# Substitutions in a minibinder against an almond Copia-like domain

The target is a retrotransposon Copia-like N-terminal domain-containing protein from almond (Prunus dulcis), possibly a single domain of it.

Target sequence: MGDSFGTFKVEPSSPYYINNSDHPGLVIVPKPLNGDNYATWRRFMTVSLNAKNKLGFVDGTLKKPSLESNRDEHEVWMCCNDMVFSWIVNMLDPEINDSVIYCTTAHAIWEDLRE

The starting design is a helical minibinder of 83 residues: DRLSDEEWAALRELAVRDIDAALEAVADRPDTLPMHYFRQSVPIARDIKAQNRERMRRRGVPPAEAEAFIEGRLREMFLGVSN

This is the structural model for those sequences.
Amino acid sequence: MGDSFGTFKVEPSSPYYINNSDHPGLVIVPKPLNGDNYATWRRFMTVSLNAKNKLGFVDGTLKKPSLESNRDEHEVWMCCNDMVFSWIVNMLDPEINDSVIYCTTAHAIWEDLRE
Amino acid sequence: DRLSDEEWAALRELAVRDIDAALEAVADRPDTLPMHYFRQSVPIARDIKAQNRERMRRRGVPPAEAEAFIEGRLREMFLGVSN
Repeated sequence: MGDSFGTFKVEPSSPYYINNSDHPGLVIVPKPLNGDNYATWRRFMTVSLNAKNKLGFVDGTLKKPSLESNRDEHEVWMCCNDMVFSWIVNMLDPEINDSVIYCTTAHAIWEDLRE
Repeated sequence: DRLSDEEWAALRELAVRDIDAALEAVADRPDTLPMHYFRQSVPIARDIKAQNRERMRRRGVPPAEAEAFIEGRLREMFLGVSN
């Protein structure tokens, strides 16, 4: 998918790239986060996100573009952030998932889970 | 083949109300880059709705309040506005 939104392009090396195998139900760590396995869970999650070039969504280095100044990139960012958010949420035990009920970005949930 | 800004706005509003109807409305459109990401958003939106309904059910959040929160989340996703 090398097409563009006017001047905005998504190359396979882009953090915005989503291939056909990426979907919200993807299992990317071997065991859901519980009260005892945060270090192991975080390590596996980090490796998986890095391999998909999505780590910037959780570590805060890839900022949400302004809707007014860059609508196309904003929309793509939202899609990717929401995909990463779903990957994280789907790998949380229910009680931990409930404790982050109002987080809406991948970065917010990632930081909240650290604490 | 491209949708106008007006057509995109209408499609995004429809997606907030009924994601399946929005997807059906564009079923025959070419898979341009904007359309690719719009279509990728459908399974994500379905997952977000399902997850939040279950989380809020477990927490005892009244259904009307849960649906309002979910709508706000979808409006941010498709329209870019925060609730």

The site includes the target's N-terminal loops, its helical stretch from R71 to N90, and the following residues through T104. The binder meets it mainly with helices 3 and 4. All structures and binding effects here are computed, not measured. The reference is the best design so far, initially the starting design.

## Trial 1: I48L/R55K

On binder helix 3, I48 rests against target D82, while R55 hydrogen-bonds to target N97 and the backbone of V100 and I101. For this variant, the predicted interface binds about as well, and the reference stays. L48 meets target F85. K55 keeps the N97 bond without the backbone bonds, and binder D47 loses its bond to target S86. Conserving hydrophobicity and charge probably makes the pair tolerable.

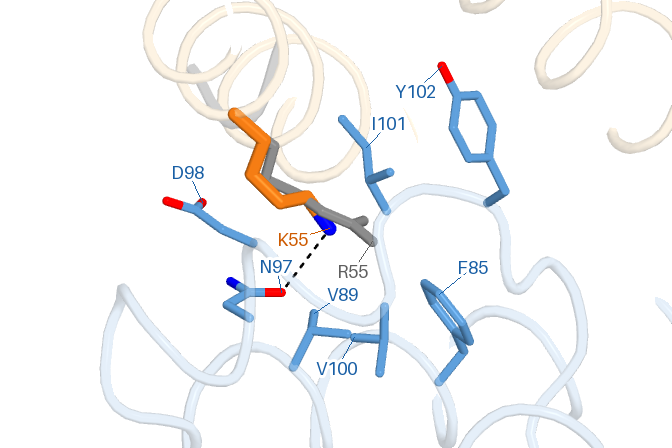
R55K with target F85, V89, N97, D98 and V100 to Y102, showing the old side chain in gray, the new in orange and target residues in blue. Throughout, dashed lines are the polar contacts of just the one model drawn; the text goes by what most predictions agree on, which may be fewer bonds.

## Trial 2: S41W/R59I

In helix 3, S41 grazes target C79 and R59 hydrogen-bonds to the backbone of target D98. If both substitutions are made, binding is predicted to be far worse, so neither is kept. The binder cannot be placed reliably. Tryptophan may crowd the interface, but its effect is not isolated.

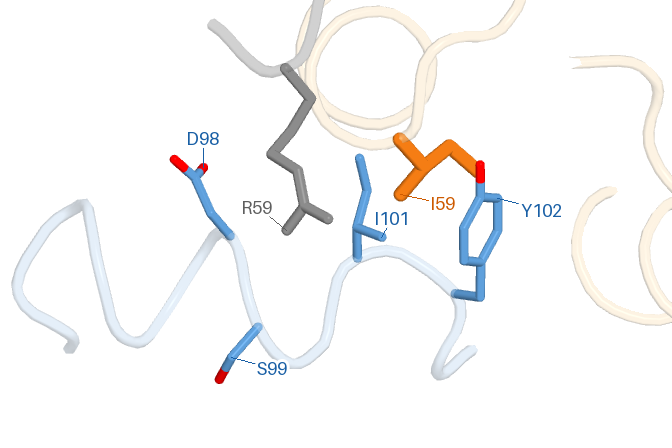
R59I laid onto the reference pose, with target D98, S99, I101 and Y102.

## Trial 3: A50R/R59A

A50, in helix 3, has no stable target partner, and R59 bonds to the target D98 backbone. With this pair, the binder is expected to bind more avidly, and it becomes the reference. R50 hydrogen-bonds to target N90, while A59 only brushes target I101. The new bond may outweigh the lost one, though either substitution could be responsible.

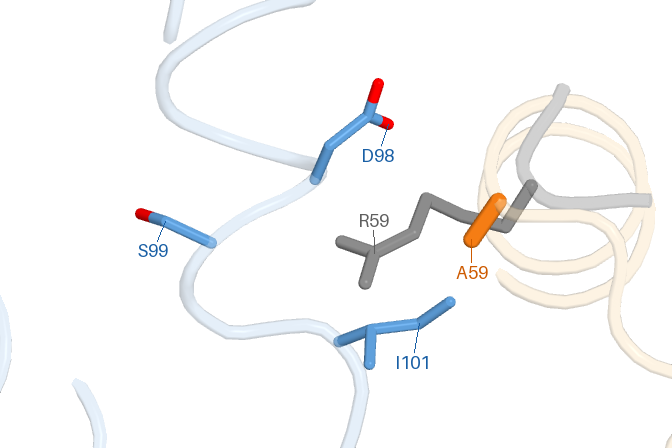
R59A with target D98, S99 and I101.

## Trial 4: S41I

Binder S41 makes only faint contact with target C79. Against the reference, S41I is computed to be far worse and is dropped. I41 presses against C79, and binder Y37 gains contact with target F5. These gains do not explain the loss, but both bulky replacements tried here suggest a preference for a small or polar residue.

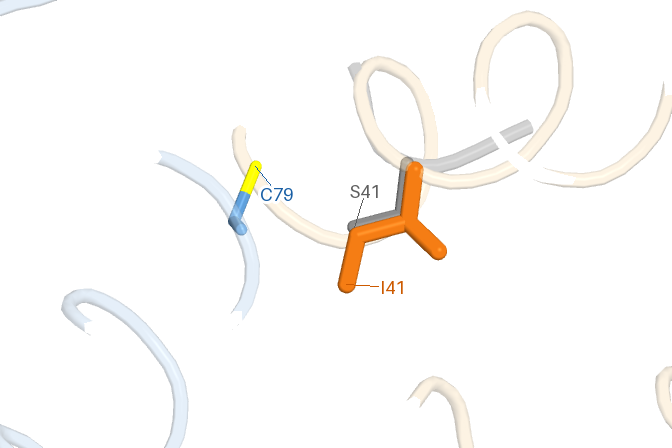
S41I with target C79.

## Trial 5: Q51K

Q51, in helix 3, lies against target V89 and hydrogen-bonds to N90. The variant's affinity is estimated to be far lower than that of the reference, which stands. No dependable pose emerges. Lysine adds charge and cannot accept a hydrogen bond, so it may be a poor substitute for the neutral amide.

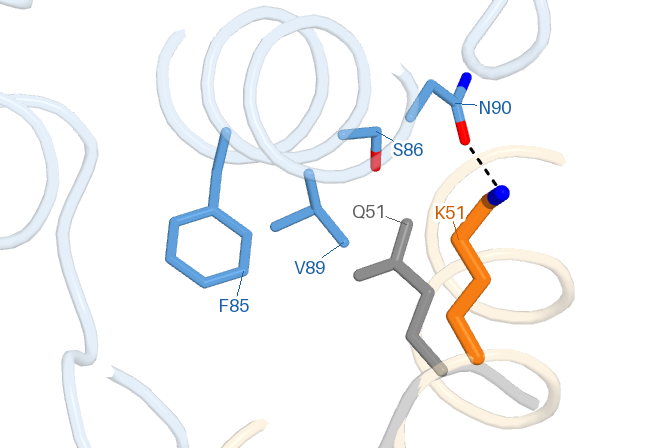
Q51K with target F85, S86, V89 and N90.

## Trial 6: I44A

I44, in helix 3, contacts target P24, D82 and M83. For I44A, the modelled interface binds much the same, and the substitution is not adopted. A44 retains only D82, while binder R55 trades its bond to target N97 for one to the D93 backbone. Bulk at position 44 appears dispensable.

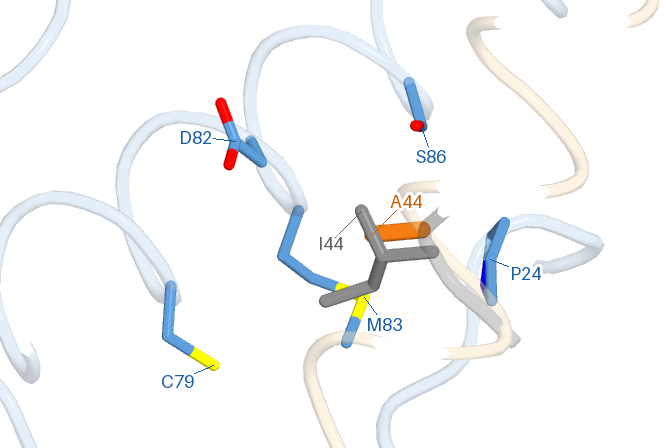
I44A with target P24, C79, D82, M83 and S86.

## Trial 7: R50W/F69M

Binder R50 bonds to target N90, and F69, in helix 4, sits against target Y102 and T104. If both are replaced, predicted binding is far worse, so the reference holds. Neither new side chain finds a lasting contact, and binder M56 also loses target Y102. The missing hydrogen bond, the missing aromatic packing or both could account for this.

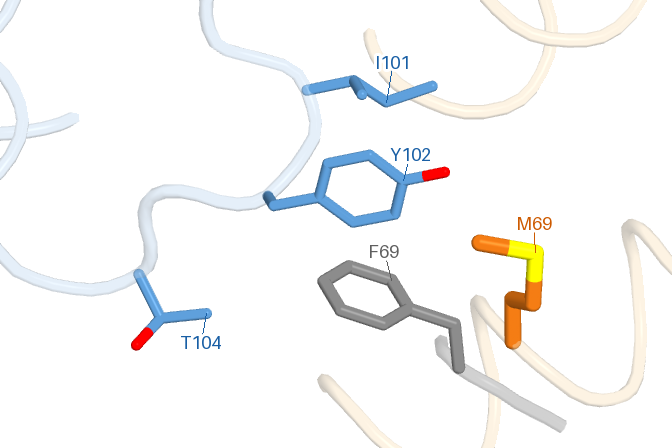
F69M with target I101, Y102 and T104.

## Trial 8: N52L/S82R

N52, in helix 3, skims target I101, while S82, in the binder's C-terminal loop, has no consistent contact. With this pair, the binder is expected to bind far less avidly, and it is set aside. Its placement is uncertain, so no contacts show which substitution is responsible.

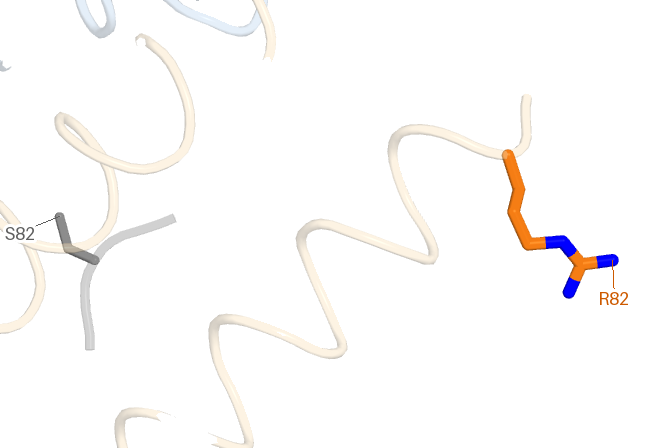
S82R laid onto the reference pose, with no target residue close enough to draw.

## Trial 9: R55H/M77I

Binder R55 bonds to target N97 and the V100 and I101 backbone, and M77, in helix 4, leans on target D82. Against the reference, the pair is computed to be worse and is discarded. H55 keeps the N97 bond but loses the backbone bonds, and I77 hardly reaches D82. Shorter reach may be the cost, although K55 lost the same bonds in trial 1 without a net penalty.

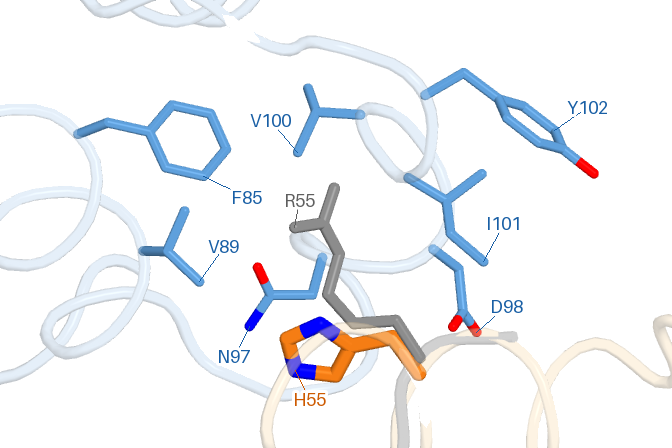
R55H with target F85, V89, N97, D98 and V100 to Y102.

## Trial 10: H36P

In the reference, H36 of helix 3 hydrogen-bonds to the target I18 backbone. The variant's affinity is estimated to be far lower, so histidine stays. P36 holds no contact and the binder shifts. Binder R73 gains target F85, but binder L33, Q40 and I48 lose target F5, I18 and D82, respectively. Proline lacks a backbone NH and probably distorts the helix as well as removing the bond.

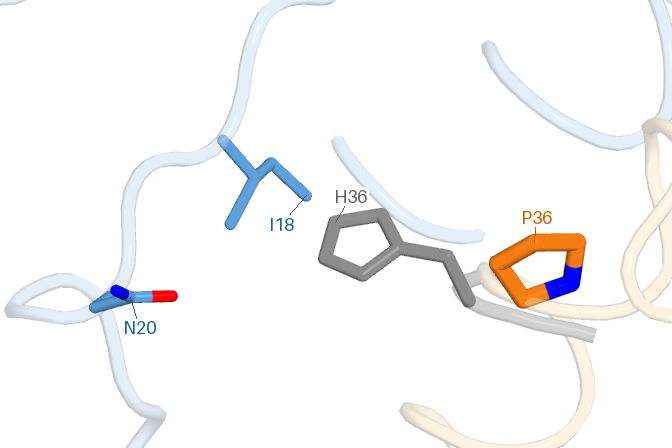
H36P with target I18 and N20.

## Trial 11: E76N

E76, in helix 4, forms a salt bridge with target K64 and lies against M78. For E76N, the predicted interface binds worse, and glutamate is retained. N76 only grazes both partners, though binder R12 gains packing with target E75. Losing charge and length is the likely reason.

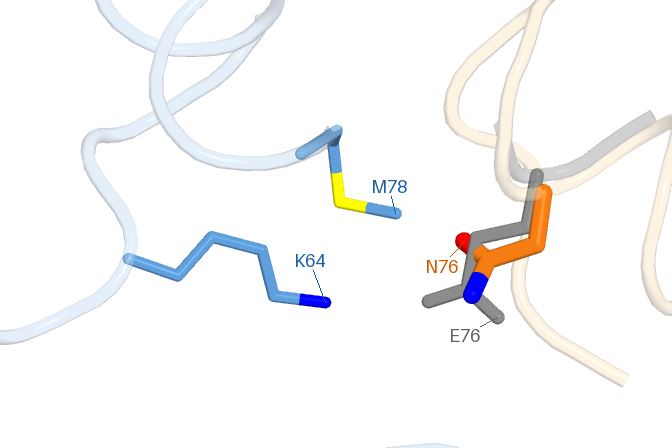
E76N with target K64 and M78.

## Trial 12: D47Y/G80F

D47, in helix 3, contacts target P24 and bonds to N90, while G80, in the C-terminal loop, scarcely meets target L67 and H74. If both substitutions are made, binding is predicted to improve, giving a new reference.

Y47 keeps the N90 bond and spreads over target P24, G25, S86 and N90. F80 settles among target L67, H74, E75 and M78. Binder P43 and I44 lose target P24, and binder Q51 loses target V89. The rings plausibly bury enough surface to compensate, but their shares are not separated.

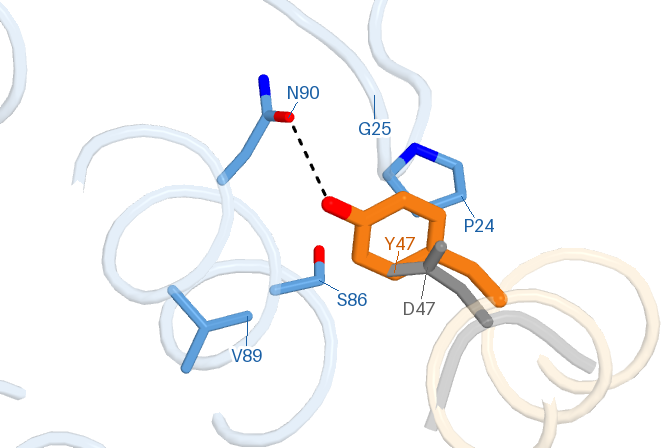
D47Y with target P24, G25, S86, V89 and N90.

## Trial 13: S82R

Binder loop residue S82 still has no stable partner. With S82R alone, the binder is expected to bind more avidly, and the substitution is carried forward.

R82 makes no persistent contact either. Elsewhere, binder Q51 regains target V89, and binder R55 leaves target N97 for the V89 and L92 backbone. Direct contacts do not explain the gain, though long-range attraction to acidic target residues is possible. The result points toward N52L as the problem in trial 8, albeit on a different reference.

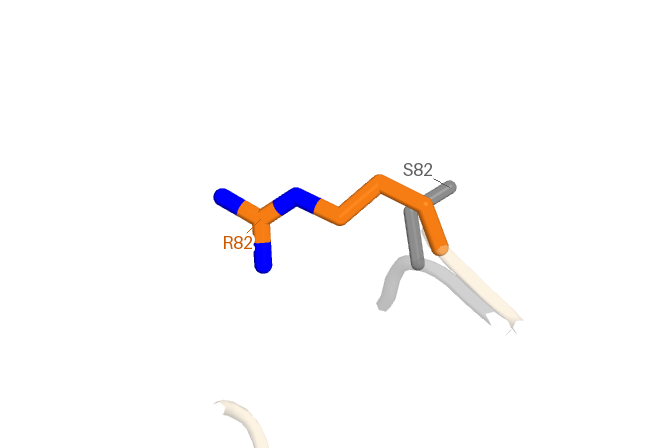
S82R, with no target residue close enough to draw.

## Trial 14: R73L/E76M

In helix 4, R73 forms a salt bridge with target D82 and bonds to the T104 backbone. Binder E76 now only brushes target K64, M78 and T104. Against the reference, the pair is computed to be far worse and is not kept. No reliable pose is found. Neither hydrophobic residue can form a salt bridge, and the contacts of R73 make its loss the likelier cause, though this is not isolated.

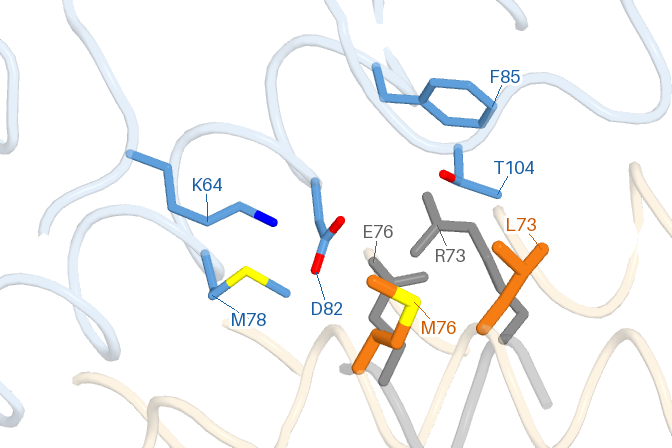
R73L/E76M laid onto the reference pose, with target K64, M78, D82, F85 and T104.

## Trial 15: T32N/R55F

T32, in the loop before helix 3, lightly touches target D3, and binder R55 bonds to the backbone of target V89, L92 and I96. The variant's affinity is estimated to be far lower, leaving the reference unchanged. The complex has no trustworthy arrangement. A phenyl ring cannot donate those hydrogen bonds, which may explain it, although T32N could contribute.

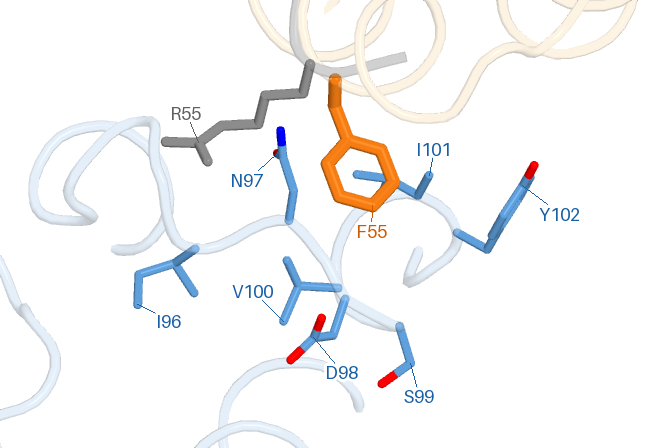
R55F laid onto the reference pose, with target I96 to Y102.

## Trial 16: R55E

This substitution changes only binder R55, which bonds to the target backbone at V89, L92 and I96. For R55E, the modelled interface binds far worse, and arginine stays. The binder adopts a different pose, with E55 touching and hydrogen-bonding to target Y17. Backbone carbonyls probably favor a long, positive donor, consistent with lysine being tolerated and the histidine and phenylalanine variants faring worse.

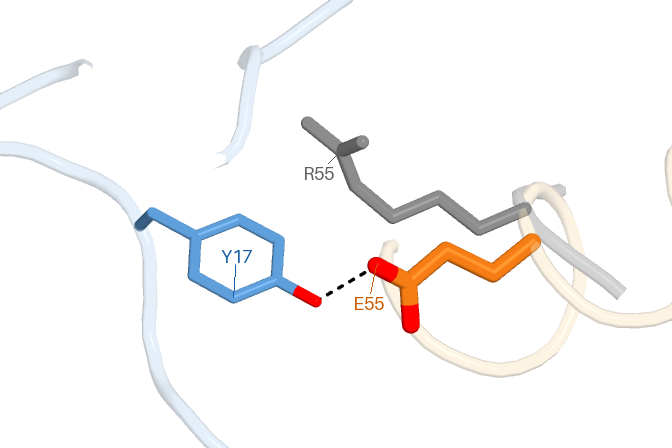
R55E with target Y17, the old binder laid onto the new pose.

## Trial 17: L33Y/Y37V

Early in helix 3, L33 contacts target F5 and V10. Binder Y37 nestles among target V10, I18, V76 and C79 and bonds to the Y16 backbone. If both are replaced, predicted binding is far worse, and the pair is dropped.

Y33 meets target F5 and F8, while V37 reaches only target E75 and V76. The pose shifts, and binder R55 loses its bond to target V89. Valine probably cannot span loop and helix as tyrosine does, but the larger Y33 may also displace the binder.

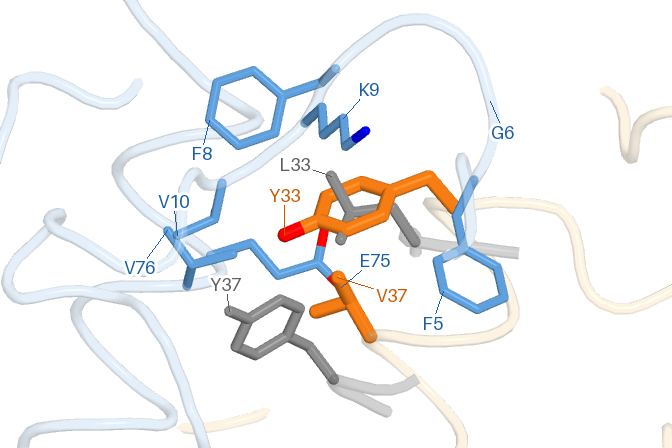
L33Y/Y37V with target F5, G6, F8, K9, V10, E75 and V76.

## Trial 18: Y47N

Binder Y47 covers target P24, S86 and N90 and hydrogen-bonds to N90. With Y47N, the binder is expected to bind less avidly, so tyrosine remains. N47 keeps P24 and bonds to S86 but loses N90, while binder R55 moves back to target N97 and V100. The ring seems to supply reach and packing that a small amide lacks.

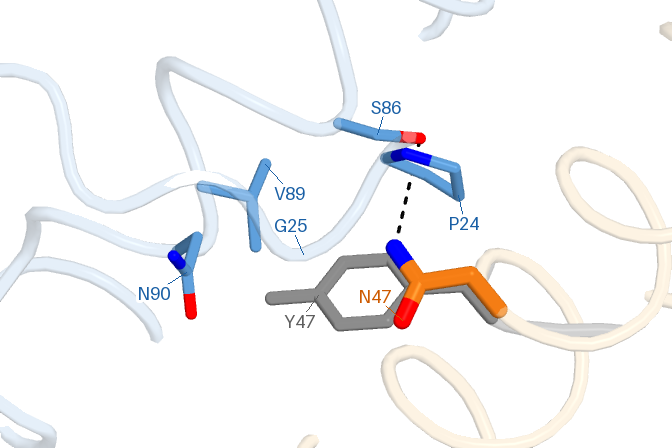
Y47N with target P24, G25, S86, V89 and N90.

## Overall design: D47Y/A50R/R59A/G80F/S82R

The best design is the reference from trial 13. It is predicted to bind far better than the start, with a confidently modelled interface.

Final sequence: DRLSDEEWAALRELAVRDIDAALEAVADRPDTLPMHYFRQSVPIARYIKRQNRERMRRAGVPPAEAEAFIEGRLREMFLFVRN

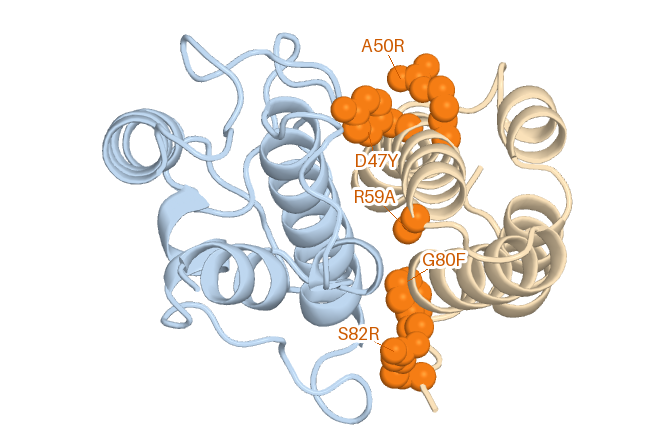
The whole final complex, with the target pale blue, the binder pale orange and side chains that differ from the start as orange spheres.

## What this target wants from a binder

Along binder helix 3, the predictions favor hydrophobic L33 and aromatic Y37 against the target's N-terminal loops, tyrosine at 47 across target P24, S86 and N90, and neutral Q51 beside target V89. Position 55 suits a long, positive donor facing the target backbone. Beyond that helix, they favor F69 against target Y102, R73 paired with target D82, glutamate at 76 near target K64, and F80 beside target L67 and M78. Support for binder positions 33, 37, 69, 73 and 80 comes only from paired substitutions.

A50R/R59A is favored as a pair, arginine at binder position 82 helps without a lasting contact, and position 44 can be small. The predictions disfavor bulk at 41, proline at 36, lysine at 51, an acid at 55, and removing the charges at 73 and 76.